# Mutating a nanobody against a bacterial DsrE/DsrF-like protein

The target is a DsrE/DsrF-like family protein from bacteria.

Target sequence: MKKILVSLGVSLLLTTSSFADDNSAKGLNIIITSGDAQTQMMGMVLSTMTLKQGKEVNMTLCSNAGDLAIKNTESPKLKPQDKSPKMLLDNLIKNGAKVQVCPLYLPNIEKTESDLIDGVTVAKPNEVASKLLDKNYQNLSY

Starting nanobody, numbered sequentially along the chain like the target: EVQLVESGGGVVQPGGSLRLSCVASRITISDYAIAWYRQTPGNQRDWLATISVSGNTNYADSVKGRFTVSRDNAKNTVYLQMNSLRPEDTALYYCRDGGHDYWGQGTLVTVSS

Modelled complex:
Amino acid sequence: MKKILVSLGVSLLLTTSSFADDNSAKGLNIIITSGDAQTQMMGMVLSTMTLKQGKEVNMTLCSNAGDLAIKNTESPKLKPQDKSPKMLLDNLIKNGAKVQVCPLYLPNIEKTESDLIDGVTVAKPNEVASKLLDKNYQNLSY
Amino acid sequence: EVQLVESGGGVVQPGGSLRLSCVASRITISDYAIAWYRQTPGNQRDWLATISVSGNTNYADSVKGRFTVSRDNAKNTVYLQMNSLRPEDTALYYCRDGGHDYWGQGTLVTVSS
Repeated sequence: MKKILVSLGVSLLLTTSSFADDNSAKGLNIIITSGDAQTQMMGMVLSTMTLKQGKEVNMTLCSNAGDLAIKNTESPKLKPQDKSPKMLLDNLIKNGAKVQVCPLYLPNIEKTESDLIDGVTVAKPNEVASKLLDKNYQNLSY
Repeated sequence: EVQLVESGGGVVQPGGSLRLSCVASRITISDYAIAWYRQTPGNQRDWLATISVSGNTNYADSVKGRFTVSRDNAKNTVYLQMNSLRPEDTALYYCRDGGHDYWGQGTLVTVSS
């Protein structure tokens, strides 16, 4: 019986030194306009995953999506996790996402800033536009 | 193991001020969103304020305008400046990061005459 000396599966160690730089965006600019719960949830989930990567989230809620930011409103729970868009929004705020409503939202539903859930502010159009034009951010709209 | 240590609590009269400190070990505090909570006996912890990685700040309505969260990266510290203190601000105060499920001992604030 000849013993075959050593079939070494050579694991070639790829030297990837010098690739430690993060070339991804600094964060996500997301505008949500839809009143549809599943559409809103997509925006909330992607924003949550963005925060988990240590990246910034700038969220602007416009039109029917502004309702998520009003005290005492409910949004439906969605399968499979039985979570609602509003539940994820609350967690995003507590984890440092910047969440604002469009300046047209409150006056067109006859409400004031005191009707917003804690941590939500009214957007300034020039500041939102500057963030959308900043090449360090990715822009999404739902 | 990573720890966040709260300090700066004490006894103060109504209308007074205190600054709480949250000092991190084994992490760079600016890489995390840091939140302040408080708790009274028999109740859940209430969220008060958060400073994000980018320096964005969010506040609960109950403290907005009276409390300010800030960060000093050189000292690896997050602060909660509490002004215009009221008896209802009496509580045990905690800081927490979103990446670690650790609650320290907290720092006690008592507001009474």

All structures and effects on binding described here are computed, and none has been checked by experiment.

## Y32->L

Y32->L, in the binder's CDR1, is superior by the score to the starting design. Neither the tyrosine nor the smaller leucine keeps a stable contact with the target, so the contacts do not explain the gain. This design becomes the reference, on which further mutations are made.

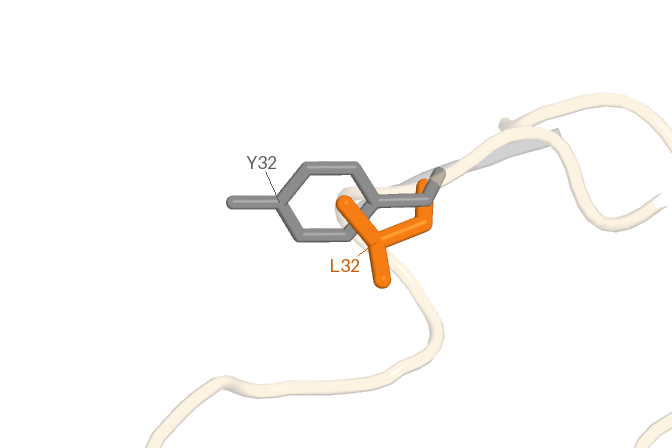
Y32->L, with the old side chain in gray and the new in orange; target residues, blue in these close-ups, are too distant to appear here. The close-ups each come from a single predicted structure, whose polar contacts are dashed; the discussion ignores those that don't recur across predictions.

## S54->R

S54->R, in CDR2, is far inferior to the reference by the score. The serine rests against E56 on a target strand. Although arginine could in principle pair with that acid, the model finds no reliable placement for the nanobody. An opposite charge nearby does not guarantee a salt bridge.

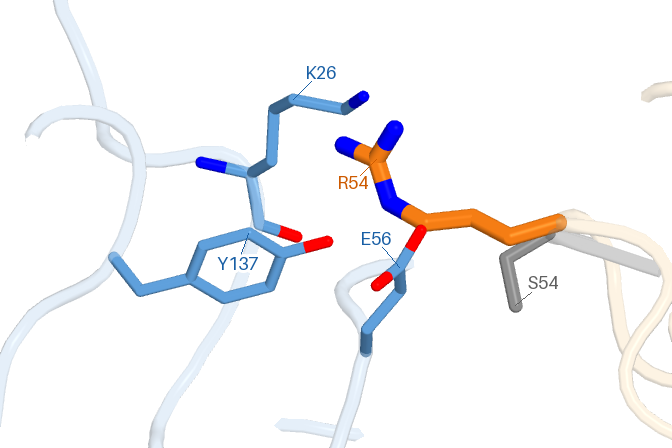
S54->R laid onto the reference pose, with target K26, E56 and Y137.

## N58->I

By the score, N58->I in CDR2 is far inferior. The asparagine hydrogen-bonds to the backbone of target I93 and A97, where a helix gives way to a loop, and also lies against I93. With isoleucine, the binding pose becomes uncertain, plausibly because a hydrocarbon side chain cannot supply those bonds.

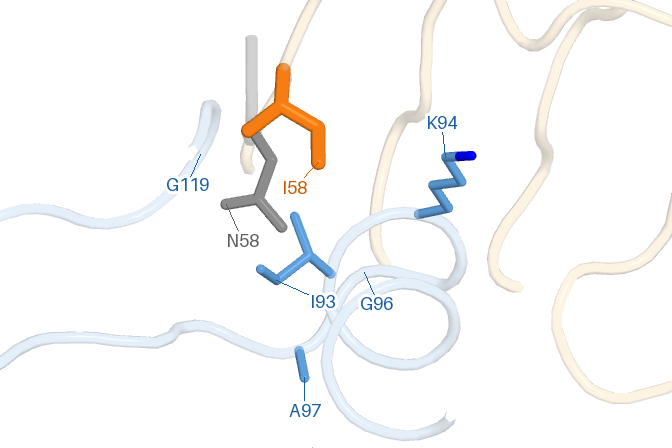
N58->I beside target I93, K94, G96, A97 and G119.

## S54->K

S54->K also proves far inferior by the score. In place of the serine's contact with target E56, there is no dependable pose at all. Lysine and arginine are both long and positively charged, and they may be hard to accommodate so near the target's own K26.

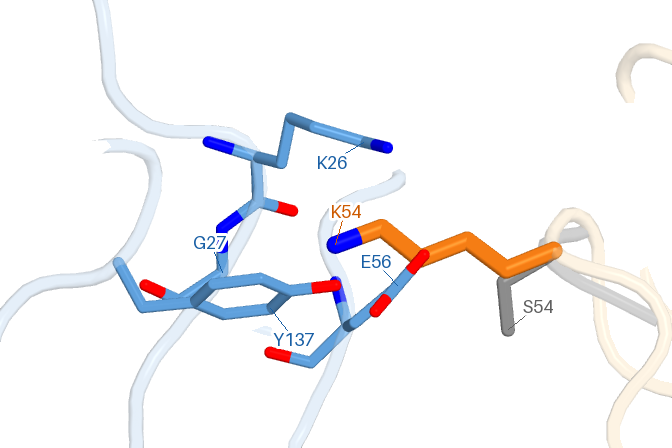
S54->K laid onto the reference pose, with target K26, G27, E56 and Y137.

## G98->L

The CDR3 mutation G98->L gives a design far inferior by the score. The glycine only grazes target N95, whereas leucine settles against it. Meanwhile, the backbone hydrogen bond between binder Y59 and target G119 disappears. The added bulk may shift the nanobody, buying a local contact at the expense of a distant one.

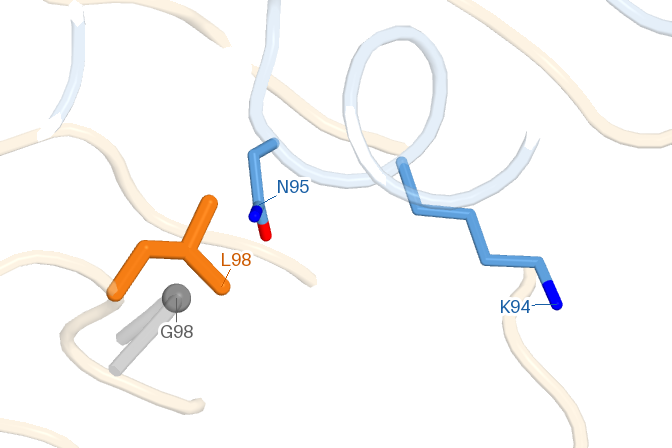
G98->L beside target K94 and N95.

## N58->S

N58->S is far inferior by the score. Serine loses the asparagine's bonds to target I93 and A97 and merely brushes I93 and G119. Binder N56 also loses its hydrogen bond to the backbone of target G96 and its contact with target K98. Polarity alone seems insufficient at position 58, which probably needs the reach and geometry of the amide.

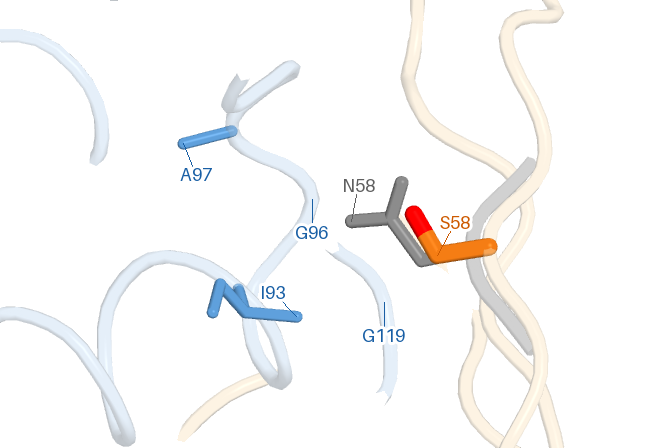
N58->S beside target I93, G96, A97 and G119.

## Y59->H

Y59->H, in CDR2, is about level with the reference by the score and is not retained. The tyrosine's backbone hydrogen-bonds to that of target G119, while histidine has only glancing contact with target D118 and G119. The bond therefore appears dispensable here, which suggests that its loss is not the whole explanation for G98->L.

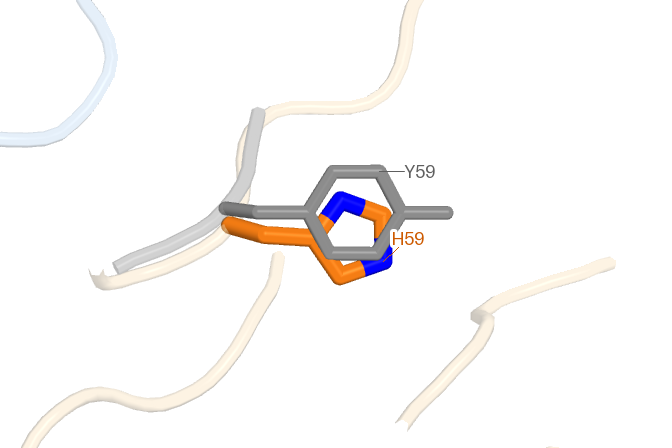
Y59->H, with no target residue near enough to be drawn.

## T50->Y

The score places T50->Y, in CDR2, as far inferior. The threonine hydrogen-bonds to the backbone of target K94 and fits against K94 and N95. Tyrosine leaves the model without a convincing pose. It also has a hydroxyl, but at the tip of a large ring that is unlikely to fit the same space.

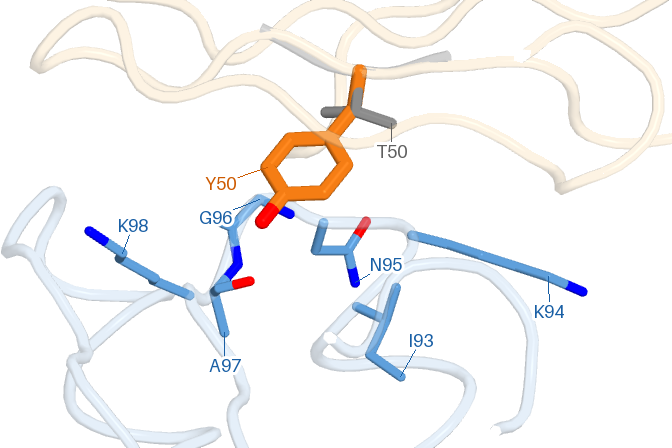
T50->Y laid onto the reference pose, with target residues I93 through K98.

## S52->D

With S52->D in CDR2, the design is far inferior by the score. The serine sits against target G96, and aspartate yields no trustworthy pose. Because glycine has no side chain, this is a close approach to the target's backbone, where a larger, charged group may find neither room nor a partner.

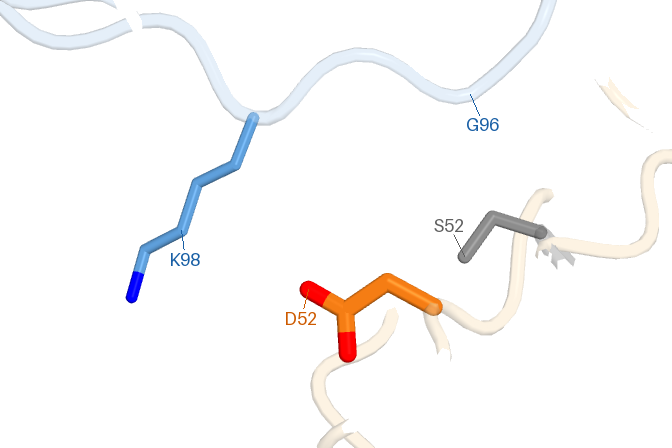
S52->D beside target G96 and K98.

## V53->L

V53->L lengthens a CDR2 side chain by one carbon and is far inferior by the score. Valine scarcely reaches G54 in a target loop. Leucine makes fuller contact with it, but binder N56 loses its hydrogen bond to target G96. The longer side chain may push CDR2 out of position.

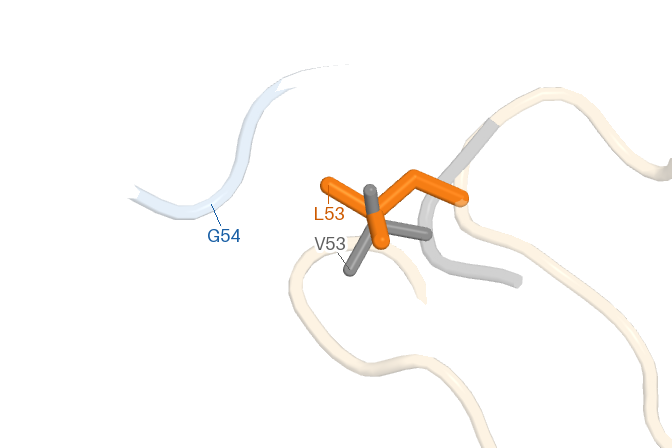
V53->L beside target G54.

## N56->E

N56->E, also in CDR2, comes out far inferior by the score. Glutamate keeps the contact with target K98 and adds a salt bridge to it, but gives up the asparagine's hydrogen bond to the backbone of target G96.

Elsewhere, binder R96 gains a hydrogen bond to target N95. However, binder T50 and N58 no longer nestle against target K94 and I93, respectively, and the bond from binder Y59 to target G119 is lost. The new interactions apparently cannot make up for the looser fit along CDR2.

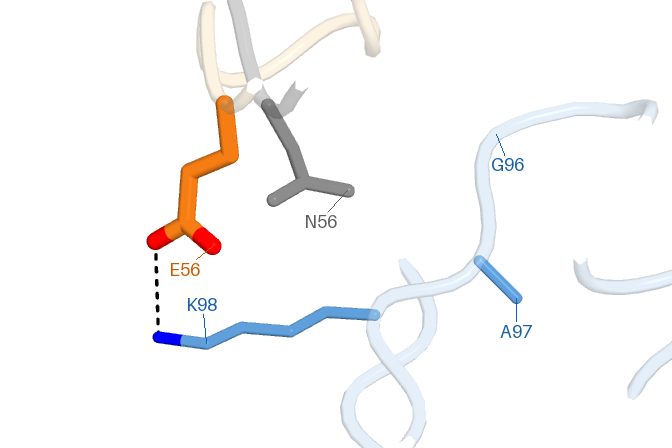
N56->E beside target G96, A97 and K98.

## N58->F

N58->F is far inferior by the score, and its pose cannot be predicted with confidence. The ring offers more hydrophobic surface than asparagine but cannot replace its hydrogen bonds to target I93 and A97. As with isoleucine and serine, the missing amide is the likely cause.

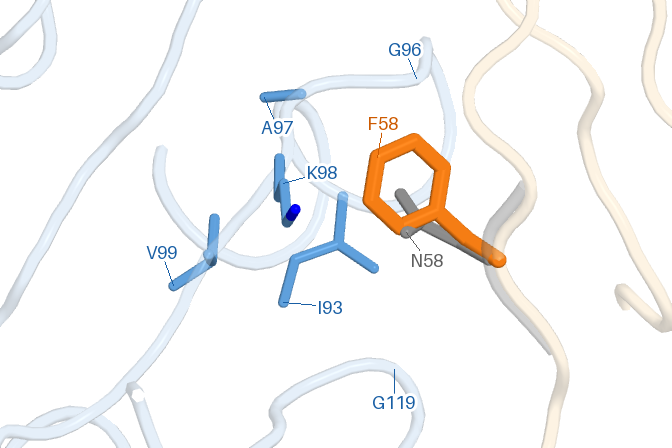
N58->F laid onto the reference pose, with target I93, G96, A97, K98, V99 and G119.

## S52->Y

By the score, S52->Y is far inferior to the reference. The serine's close fit against target G96 gives way to an unresolved pose. Since neutral tyrosine fares as poorly as aspartate, limited space is a better shared explanation than charge.

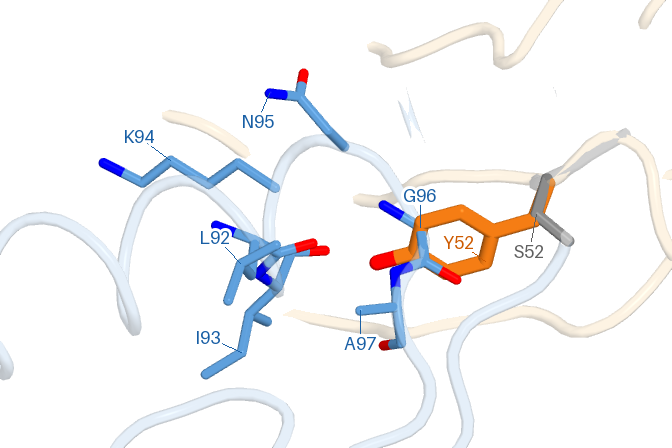
S52->Y laid onto the reference pose, with target residues L92 through A97.

## S54->H

S54->H is roughly equal to the reference by the score, so serine stays. Histidine preserves the contact with target E56 and adds one with target K26, without a predicted benefit. This position can evidently take more bulk. Histidine is shorter than lysine or arginine and mostly uncharged, so their length, their charge or both may be the difficulty.

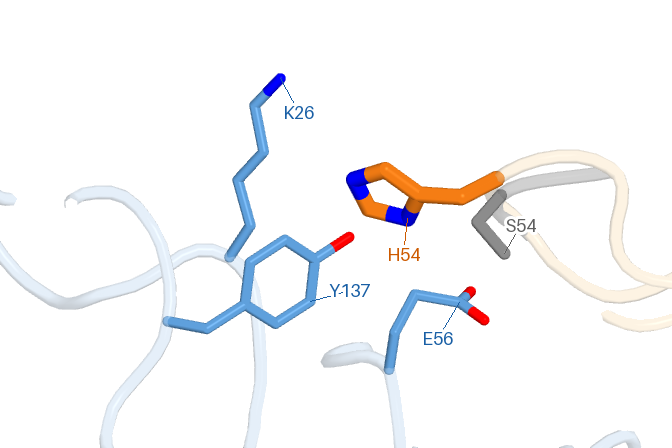
S54->H beside target K26, E56 and Y137.

## S52->I

S52->I makes the design far inferior by the score. Where serine lies snugly on target G96, the branched isoleucine produces no credible pose. Acidic, aromatic and aliphatic replacements all share this result, suggesting that the site needs a small side chain, and perhaps serine's hydroxyl in particular.

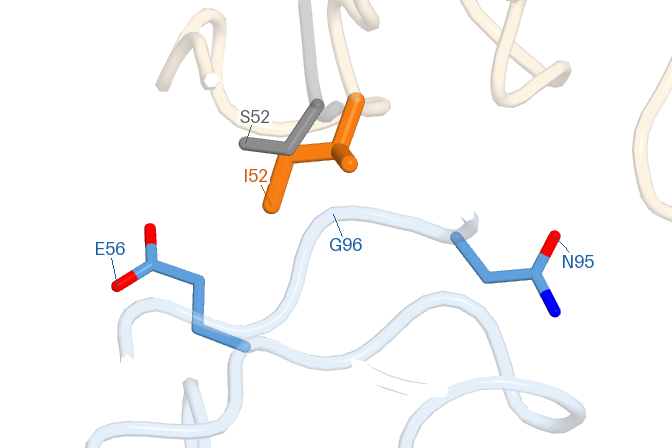
S52->I beside target E56, N95 and G96.

## G99->F

G99->F, in CDR3, is far superior to the reference by the score. The glycine has no lasting contact with the target, whereas phenylalanine lies against L51, K52 and N95, all in target helices. A flat hydrophobic ring suits the leucine and the hydrocarbon stem of the lysine, and covering them probably accounts for the gain.

Unlike leucine at neighboring binder position 98, it adds contact while the CDR2 interactions remain in place. This design, which also carries Y32->L, becomes the reference.

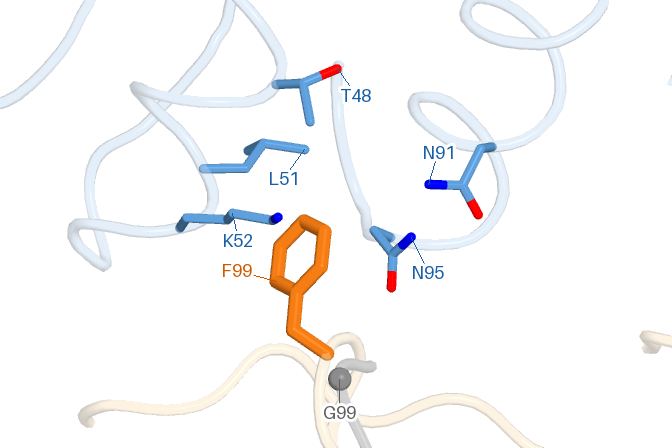
G99->F beside target T48, L51, K52, N91 and N95.

## N58->R

Against the new reference, N58->R is far inferior by the score. The asparagine's bonds to target I93 and A97 give way to an uncertain pose, even with binder F99 present. Arginine can donate hydrogen bonds, but it is probably too long to reproduce the amide's arrangement.

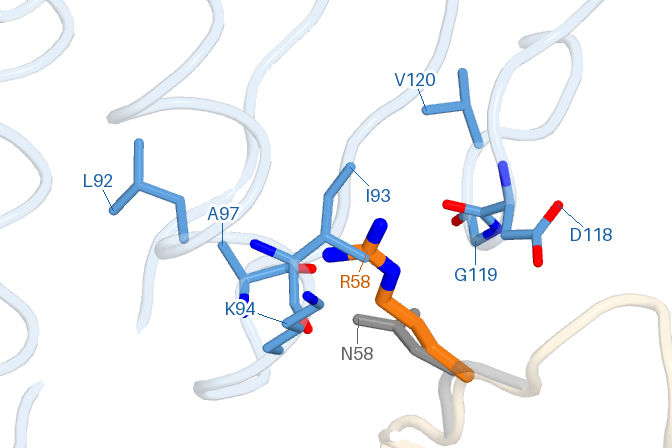
N58->R laid onto the reference pose, with target L92, I93, K94, A97, D118, G119 and V120.

## Y32->L + G99->F

The best design overall carries Y32->L + G99->F. It is far superior to the starting nanobody by the score, and its interface is predicted with confidence.

Final sequence: EVQLVESGGGVVQPGGSLRLSCVASRITISDLAIAWYRQTPGNQRDWLATISVSGNTNYADSVKGRFTVSRDNAKNTVYLQMNSLRPEDTALYYCRDGFHDYWGQGTLVTVSS

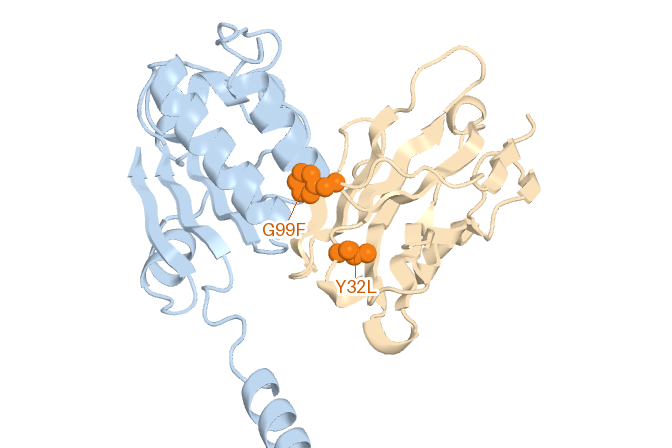
The final complex, with the target in pale blue, the binder in pale orange and the mutated side chains L32 and F99 as orange spheres.

## What this target wants from a binder

The predictions favor a binder that closely follows the target's backbone from I93 to A97 with compact, neutral, polar CDR2 side chains. Binder T50 hydrogen-bonds to target K94, N56 to G96, and N58 to I93 and A97, while binder S52 fits against target G96. Every replacement tried at these four positions is heavily penalized.

Beside this polar core, the predictions favor a hydrophobic ring at binder position 99, covering target L51, K52 and N95. They also favor leucine over tyrosine at binder position 32, for reasons the contacts do not reveal. In the framework, binder W47 rests on target K94, and binder D61 forms a salt bridge with target K71 and a backbone hydrogen bond to D118, despite their like charges. Neither framework residue is mutated here, so their importance is untested.

Histidine is tolerated at binder positions 54 and 59 but brings no predicted advantage. The models argue against added bulk at binder positions 50, 52, 53 and 98, long basic side chains at 54, and trading a backbone hydrogen bond for a salt bridge at 56. New contact appears to pay off only when it leaves the fit of CDR2 undisturbed.